# A nanobody against the Ferroplasma acidiphilum RelE family toxin

A leucine on one helix of the target sits in the middle of this site, with charged helical residues around it and a beta strand alongside. The target is a type II toxin-antitoxin system RelE family toxin from Ferroplasma acidiphilum, and the binder is a 124-residue nanobody. All structures and binding effects described here are computed, not measured.

Target sequence: MTFEIVLTNEAENFIKKCDKDIRNRILKSIRRLEDDPEIEKPLTSILTGLWSLRIVDYRAIYQIKNNKLTVVVIKIGHRKNVY

Starting nanobody: QVQLQESGGGLVQPGGSLRLSCAASGRTFSSYSMGWFRQAPGKGREFVASINGSGSSTDYTDSVKGRFTISRDNAKNTMYLQMNNLKPEDTATYYCARVLFAGSTDLDDNVSHWGQGTQVTVSS

Computed backbone of the complex, before any changes:
Amino acid sequence: MTFEIVLTNEAENFIKKCDKDIRNRILKSIRRLEDDPEIEKPLTSILTGLWSLRIVDYRAIYQIKNNKLTVVVIKIGHRKNVY
Amino acid sequence: QVQLQESGGGLVQPGGSLRLSCAASGRTFSSYSMGWFRQAPGKGREFVASINGSGSSTDYTDSVKGRFTISRDNAKNTMYLQMNNLKPEDTATYYCARVLFAGSTDLDDNVSHWGQGTQVTVSS
Repeated sequence: MTFEIVLTNEAENFIKKCDKDIRNRILKSIRRLEDDPEIEKPLTSILTGLWSLRIVDYRAIYQIKNNKLTVVVIKIGHRKNVY
Repeated sequence: QVQLQESGGGLVQPGGSLRLSCAASGRTFSSYSMGWFRQAPGKGREFVASINGSGSSTDYTDSVKGRFTISRDNAKNTMYLQMNNLKPEDTATYYCARVLFAGSTDLDDNVSHWGQGTQVTVSS
């Protein structure tokens, strides 16, 4: 089962500001969600319905849309302040 | 799953023009970033141009700036590459691609789907 990855404008803007090495690392990590969008544990409480992908010092907050086989990456940020 | 089909390649003289088309399958084409890549014989595949889902952001490799224009028609699920003032060094197989991020030239980590390719030959 393969999921399509879609980035929001906010996520795209973050990636655009990254240098090349960090950008490639983020993109490589996000590609893992194509085959296994539940590779991480889901978020809880008021963030229920969202997921967090660990990318070294960064986190990608995403939503899984199973009926569309789509992963929407909503936001990317440093792990200390992405929430 | 996205399927991509290029068309519009051919033989053209130097200084000529071609328009490539890439028809995409899928219900959410407007959400996808897309790109054009090319591969000359004996060389690796290289970035040519990319466009984000809305069409508001485009990027080009330096050698084609001012000559090539990427665009999309989301109502027709189609991306285009208008190639003007073609030169012999533009000869290549041109591939459309679905990309994660418009603005990255990386092949392996950025491209999720490739088309089959269309040949463009610029020769006298």

Numbering is sequential along each chain rather than by an antibody scheme. Mutations are always in the binder, and each round is compared with the working design, the best so far.

At the start, the binder's CDR3 surrounds that leucine, target Leu27, with Leu100, Phe101 and Asn110. Its CDR1 rests Ser31 and Tyr32 against target Val6.

## CDR3 and its surroundings

Round 1 introduces R98K, L100I and S112T into CDR3, and predicted binding stays about the same. Lys98 trades a hydrogen bond to the backbone of target Ile5 for a salt bridge with Glu4. Ile100 keeps target Ile5, Leu27 and Arg31, exchanging Ile30 for Leu7, while Thr112 remains peripheral. These look like even trades, and the starting design stays.

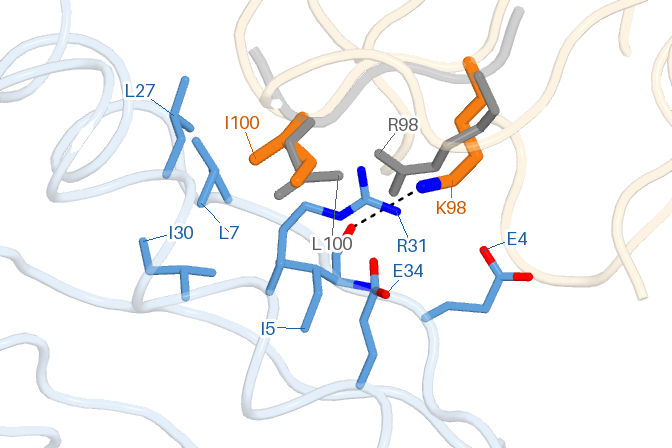
L100I and R98K near target Glu4, Ile5 and Leu27, with old side chains gray, new ones orange and target residues blue. Throughout, dashed lines are the polar contacts of just the one model drawn; the text goes by what most predictions agree on, which may be fewer bonds.

When round 2 introduces L100F, D108Y and D109W, the modelled complex is weaker. The original residues meet target Ile5, Leu27, Lys28 and Arg31, but the variant has no reliable placement. Three new aromatics may crowd this face, though none can be blamed individually.

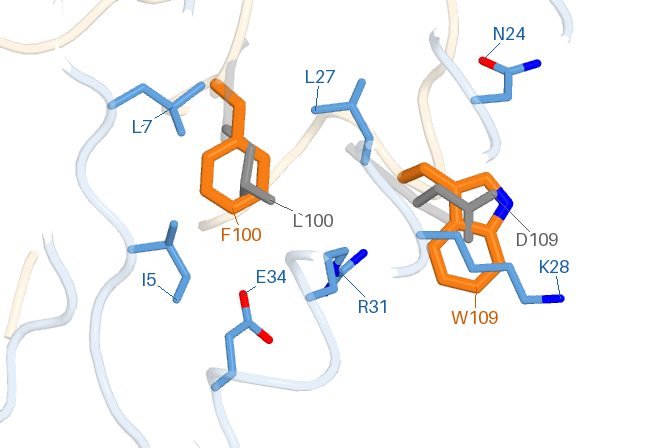
L100F and D109W with target Ile5, Leu27, Lys28 and Arg31.

The predicted interaction with round 3's S31N variant is essentially unaffected. This CDR1 asparagine lies against target Val6 as the serine does, and is not carried forward.

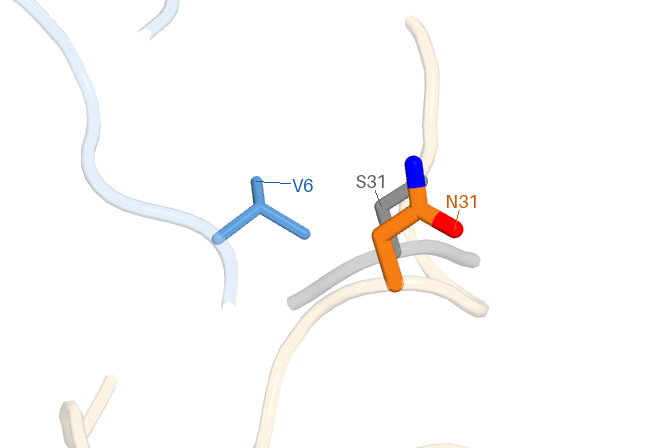
S31N beside target Val6.

If G103Q is introduced, as in round 4, binding is expected to weaken. Gly103 in CDR3 only grazes target Arg23, and the glutamine variant cannot be placed with confidence. The loop may need glycine's flexibility or small size here.

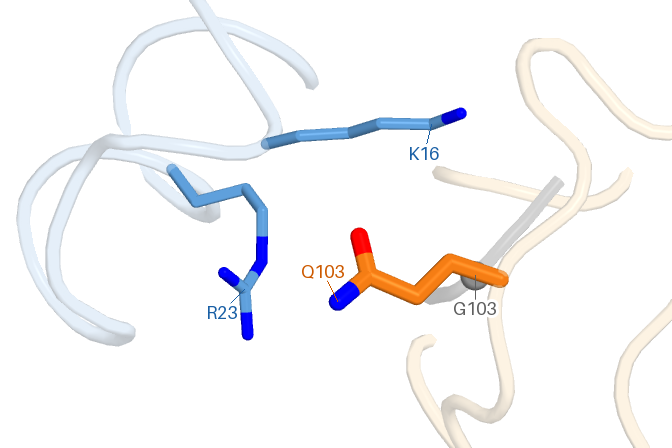
G103Q near target Lys16 and Arg23.

With Y32V, N110V and V111L in round 5, the predicted complex is much weaker. The replaced residues touch target Val6, Leu27 and, through a backbone hydrogen bond, Arg31. Both loops change at once and the model settles on no convincing arrangement, so the cause is unresolved.

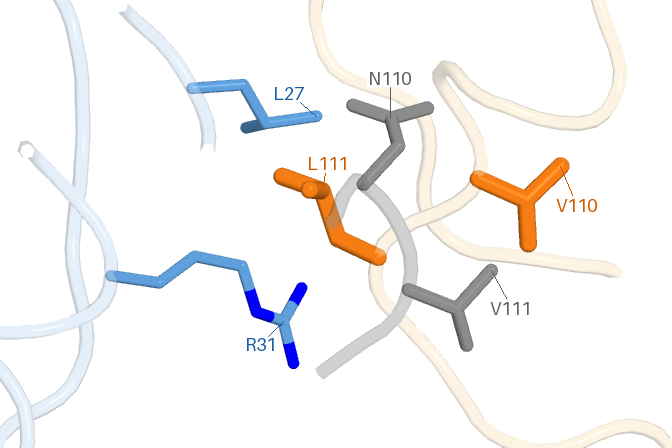
N110V and V111L near target Leu27 and Arg31.

## The helical patch around target Ile15

Round 6 tests F101I, and the predicted interaction benefits. Isoleucine keeps the phenylalanine's contacts with target Glu12, Ile15, Lys16 and Leu27, but gives up Leu7 and Arg23. Nearby, the backbone of binder Ala102 gains a hydrogen bond to target Glu12, and binder Asp106 forms a salt bridge with Arg23. The smaller hydrophobe plausibly lets the loop seat better. This becomes the working design.

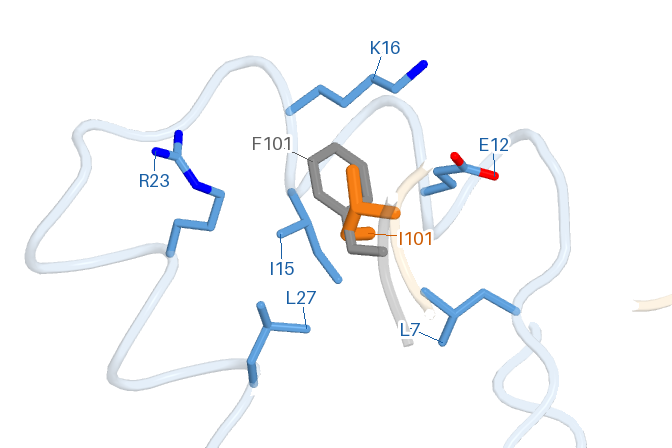
F101I among target Glu12, Ile15, Lys16 and Leu27.

Round 7 adds S31N, L100Y and L107P, and computed binding weakens. Tyr100 retains leucine's contacts and adds a hydrogen bond to target Glu34, but binder Asp106 loses its salt bridge. Asn31 stays marginal and Pro107 makes no lasting contact. Proline could distort the loop next to Asp106, although this round does not isolate it.

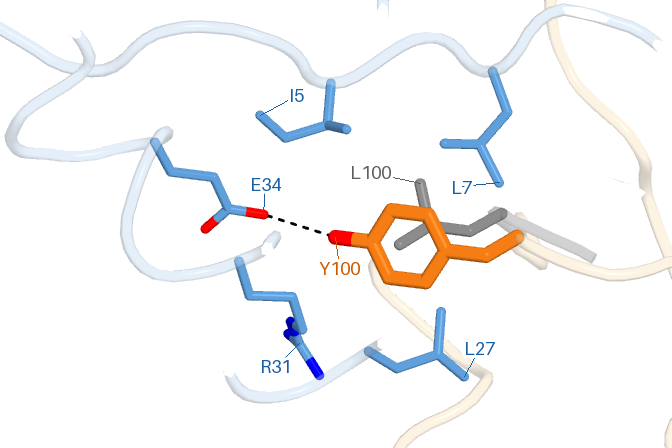
L100Y with target Ile5, Leu27, Arg31 and Glu34.

When round 8 combines S33G, I101F and D109Y, the modelled complex is weaker. Gly33 loses serine's faint touch on target Glu12, while Tyr109 covers Leu27 and Lys28 as aspartate does. The restored Phe101 misses target Leu27, and the binder's Ala102 and Asp106 links both vanish, consistent with undoing round 6.

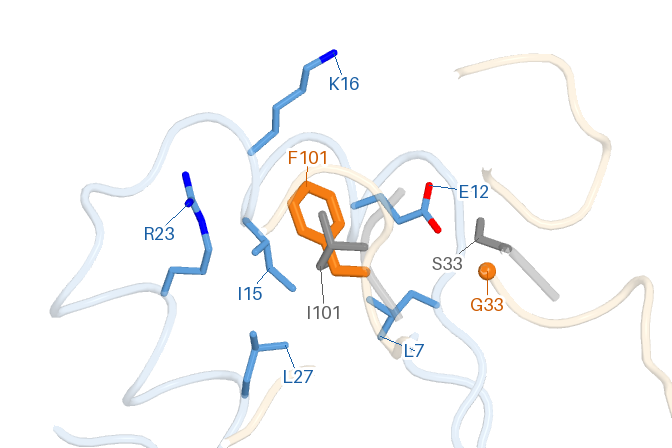
I101F and S33G with target Glu12, Ile15 and Lys16.

## CDR1 and the target's strand

Round 9 tries S31N alone on the Ile101 design, and the predicted interaction is about unchanged. Asparagine sits more fully against target Val6 than serine, to no clear advantage, and the working design stays.

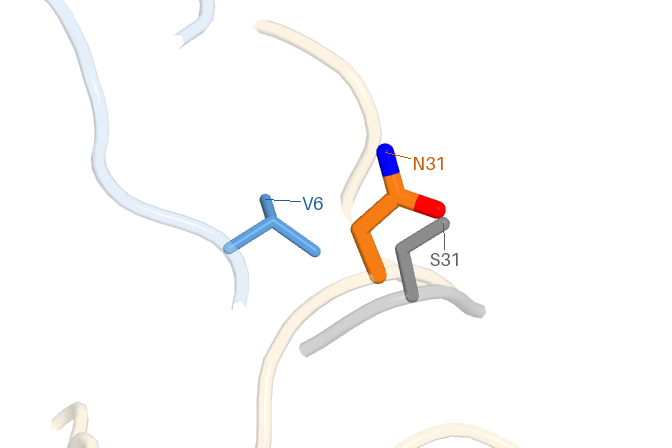
S31N next to target Val6.

If S31F, S104R and N110L are introduced together, in round 10, predicted binding weakens sharply. The original residues only brush target Val6, Arg23 and Leu27 respectively, and the variant has no dependable position on the target. Added bulk, or an arginine facing target Arg23, could be responsible.

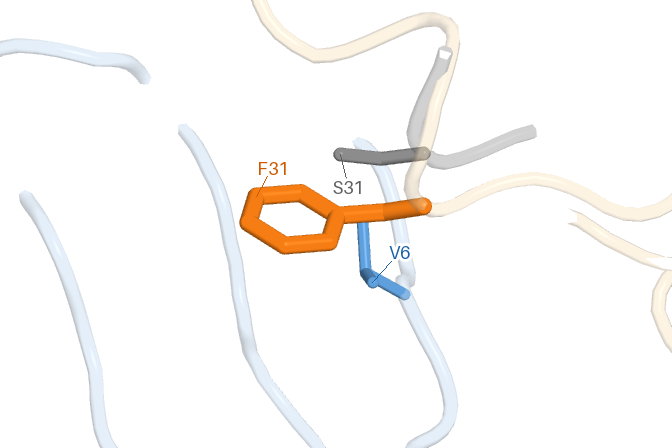
S31F near target Val6.

With R27Y in round 11, the modelled complex is weaker. Neither residue at this CDR1 position holds a contact with the target. Binder Arg98 switches from the backbone of target Ile5 to a salt bridge with Glu4, but the contacts do not clearly explain the loss.

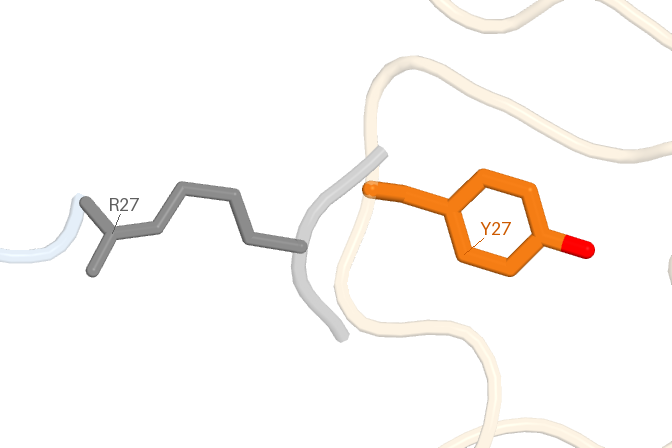
R27Y, with the old binder laid onto the new pose and no target residue close enough to draw.

Round 12 combines R27Y, S31N and L100Y, and the predicted interaction benefits. Tyr100 keeps leucine's contacts with target Ile5, Leu27 and Arg31, and its hydroxyl can reach Glu34 for a hydrogen bond. In CDR1, Tyr27 just reaches target Glu4, while Asn31 and the unchanged Thr28 hydrogen-bond to it. Binder Tyr32 takes over from Arg98 in bonding to the target's Ile5 backbone, and binder Asp108 loses its backbone bond to Arg31.

All three mutations enter the working design. Since R27Y and S31N bring no predicted gain alone, and L100Y also appears in the weaker round 7, the benefit seems to depend on the combination.

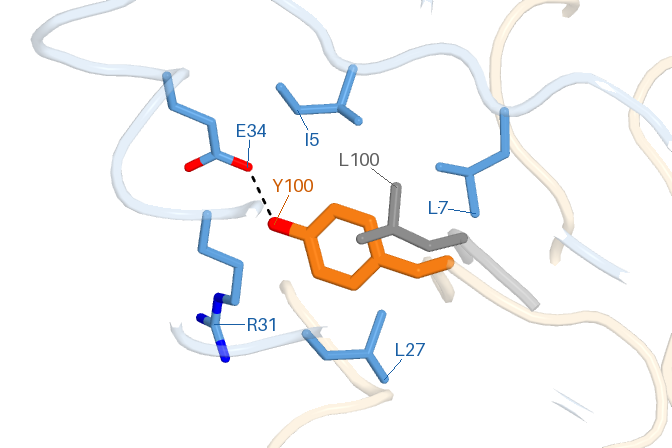
L100Y beside target Ile5, Leu27, Arg31 and Glu34.

## Both loops, from target Glu4 to Arg31

Round 13 introduces Y100D, D108E and D109N, and binding is predicted to weaken greatly. Asp100 forms a salt bridge with target Arg31 but abandons Ile5 and Glu34. Asn109 replaces aspartate's salt bridge to Arg31 with a backbone hydrogen bond, and Glu108 holds no contact. Binder Ala102 and Asp106 also let go of target Lys16 and Arg23. Putting a charge in place of the ring on a partly hydrophobic surface is a likely contributor.

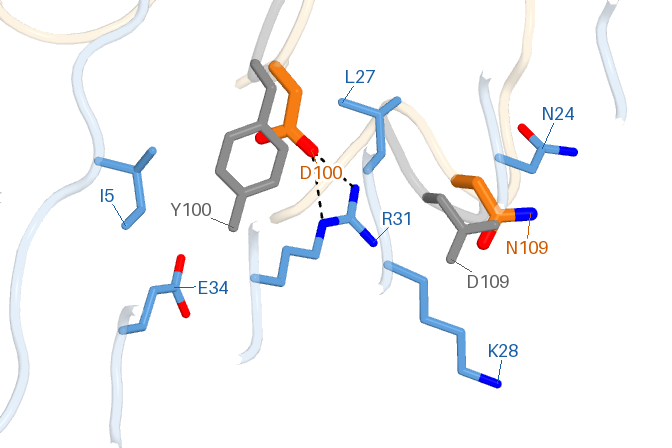
Y100D and D109N with target Ile5, Leu27, Lys28 and Arg31.

When round 14 introduces I101F alone, the computed complex is much weaker. Phenylalanine keeps all of isoleucine's partners and adds target Arg23, so the contacts do not account for the drop. Together with round 6, this suggests that shape matters more here than reach.

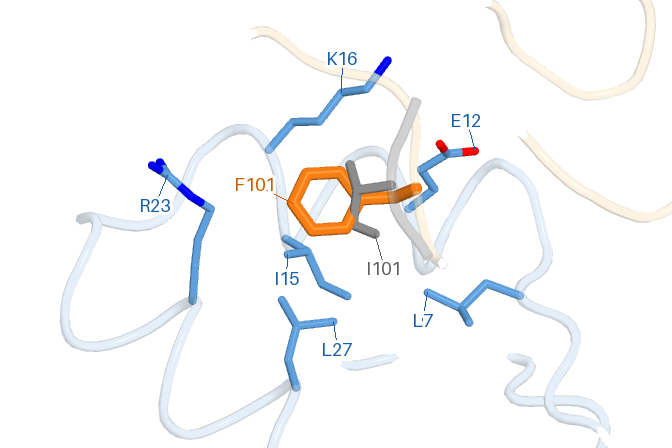
I101F among target Glu12, Ile15, Lys16, Arg23 and Leu27.

The predicted interaction with round 15's D109Y variant is largely unaffected. Tyrosine lies along target Asn24 and Lys28 as aspartate does, with a backbone hydrogen bond to Arg31 replacing the salt bridge. The charge seems dispensable, though Asp109 stays in the working design.

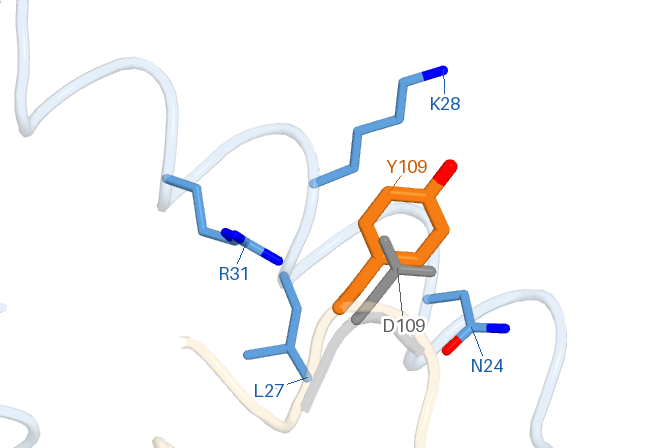
D109Y beside target Asn24, Lys28 and Arg31.

If Y32N is introduced, in round 16, binding is expected to weaken severely. Tyr32 leans against target Glu4 and hydrogen-bonds to the Ile5 backbone, whereas asparagine only bonds to Glu4. The shorter side chain apparently cannot supply the ring's surface or its reach to the strand.

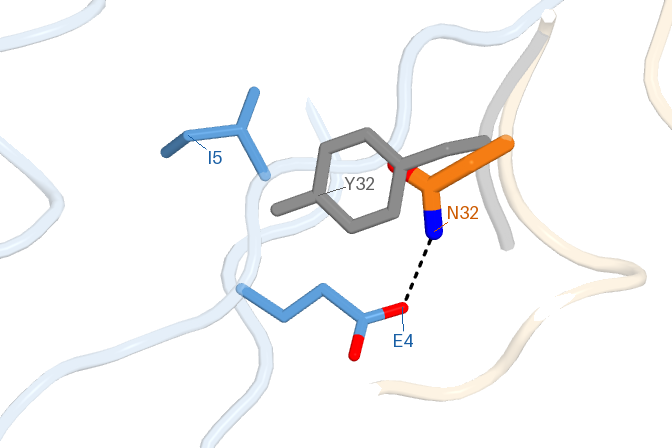
Y32N near target Glu4 and Ile5.

With Y32M, I101D and S112Y in round 17, the predicted complex is far weaker, and no trustworthy binding arrangement emerges. Met32 lacks the hydroxyl that can bond to the target's strand, and Asp101 brings a negative charge toward target Ile15 and Glu12. Tyr112 enlarges a residue that only skims target Arg31. Any of these could contribute.

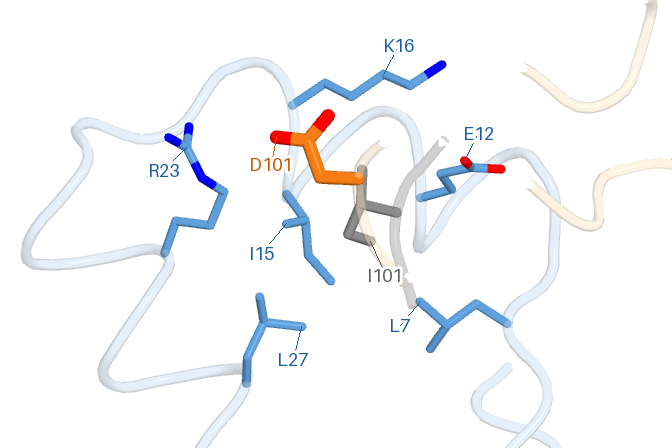
I101D with target Glu12, Ile15, Lys16 and Leu27.

## What the target wants from a binder

The best design is that of round 12, carrying R27Y, S31N, L100Y and F101I. Its predicted binding is far better than the starting nanobody's, and its interface is modelled with confidence.

Final nanobody: QVQLQESGGGLVQPGGSLRLSCAASGYTFSNYSMGWFRQAPGKGREFVASINGSGSSTDYTDSVKGRFTISRDNAKNTMYLQMNNLKPEDTATYYCARVYIAGSTDLDDNVSHWGQGTQVTVSS

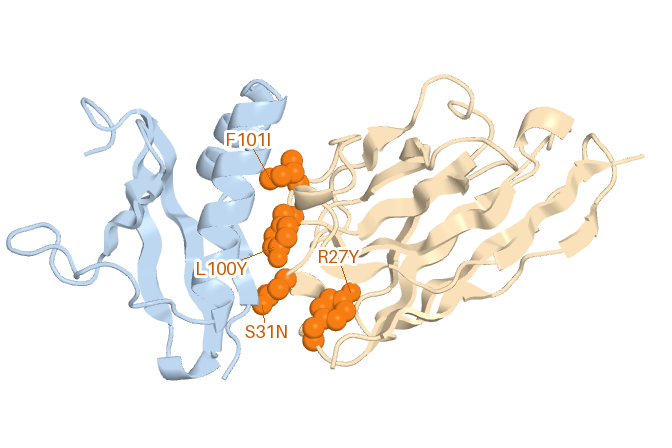
The final complex, with the target pale blue, the binder pale orange and side chains that differ from the start as orange spheres.

On the target's helices, the predictions favor a compact hydrophobe at binder position 101, with isoleucine preferred to phenylalanine against Ile15 and Leu27. Beside it, the binder's Ala102 backbone bonds to target Glu12 and Lys16, and Asp106 pairs with Arg23. Binder position 100 suits a side chain that covers target Ile5 and Leu27. Tyrosine also reaches Glu34, but is favored only in company with the CDR1 mutations. Binder position 109 accepts aspartate or tyrosine.

On the target's strand, the predictions favor tyrosine at binder position 32 to engage the Ile5 backbone, with Thr28 and Asn31 offering hydrogen bonds to target Glu4.

They argue against shortening the binder's Tyr32, restoring Phe101 or replacing Gly103 with glutamine. Aspartate at position 100 or 101, proline at 107 and several bulky additions at once also look unfavorable, though that evidence comes only from combined mutations.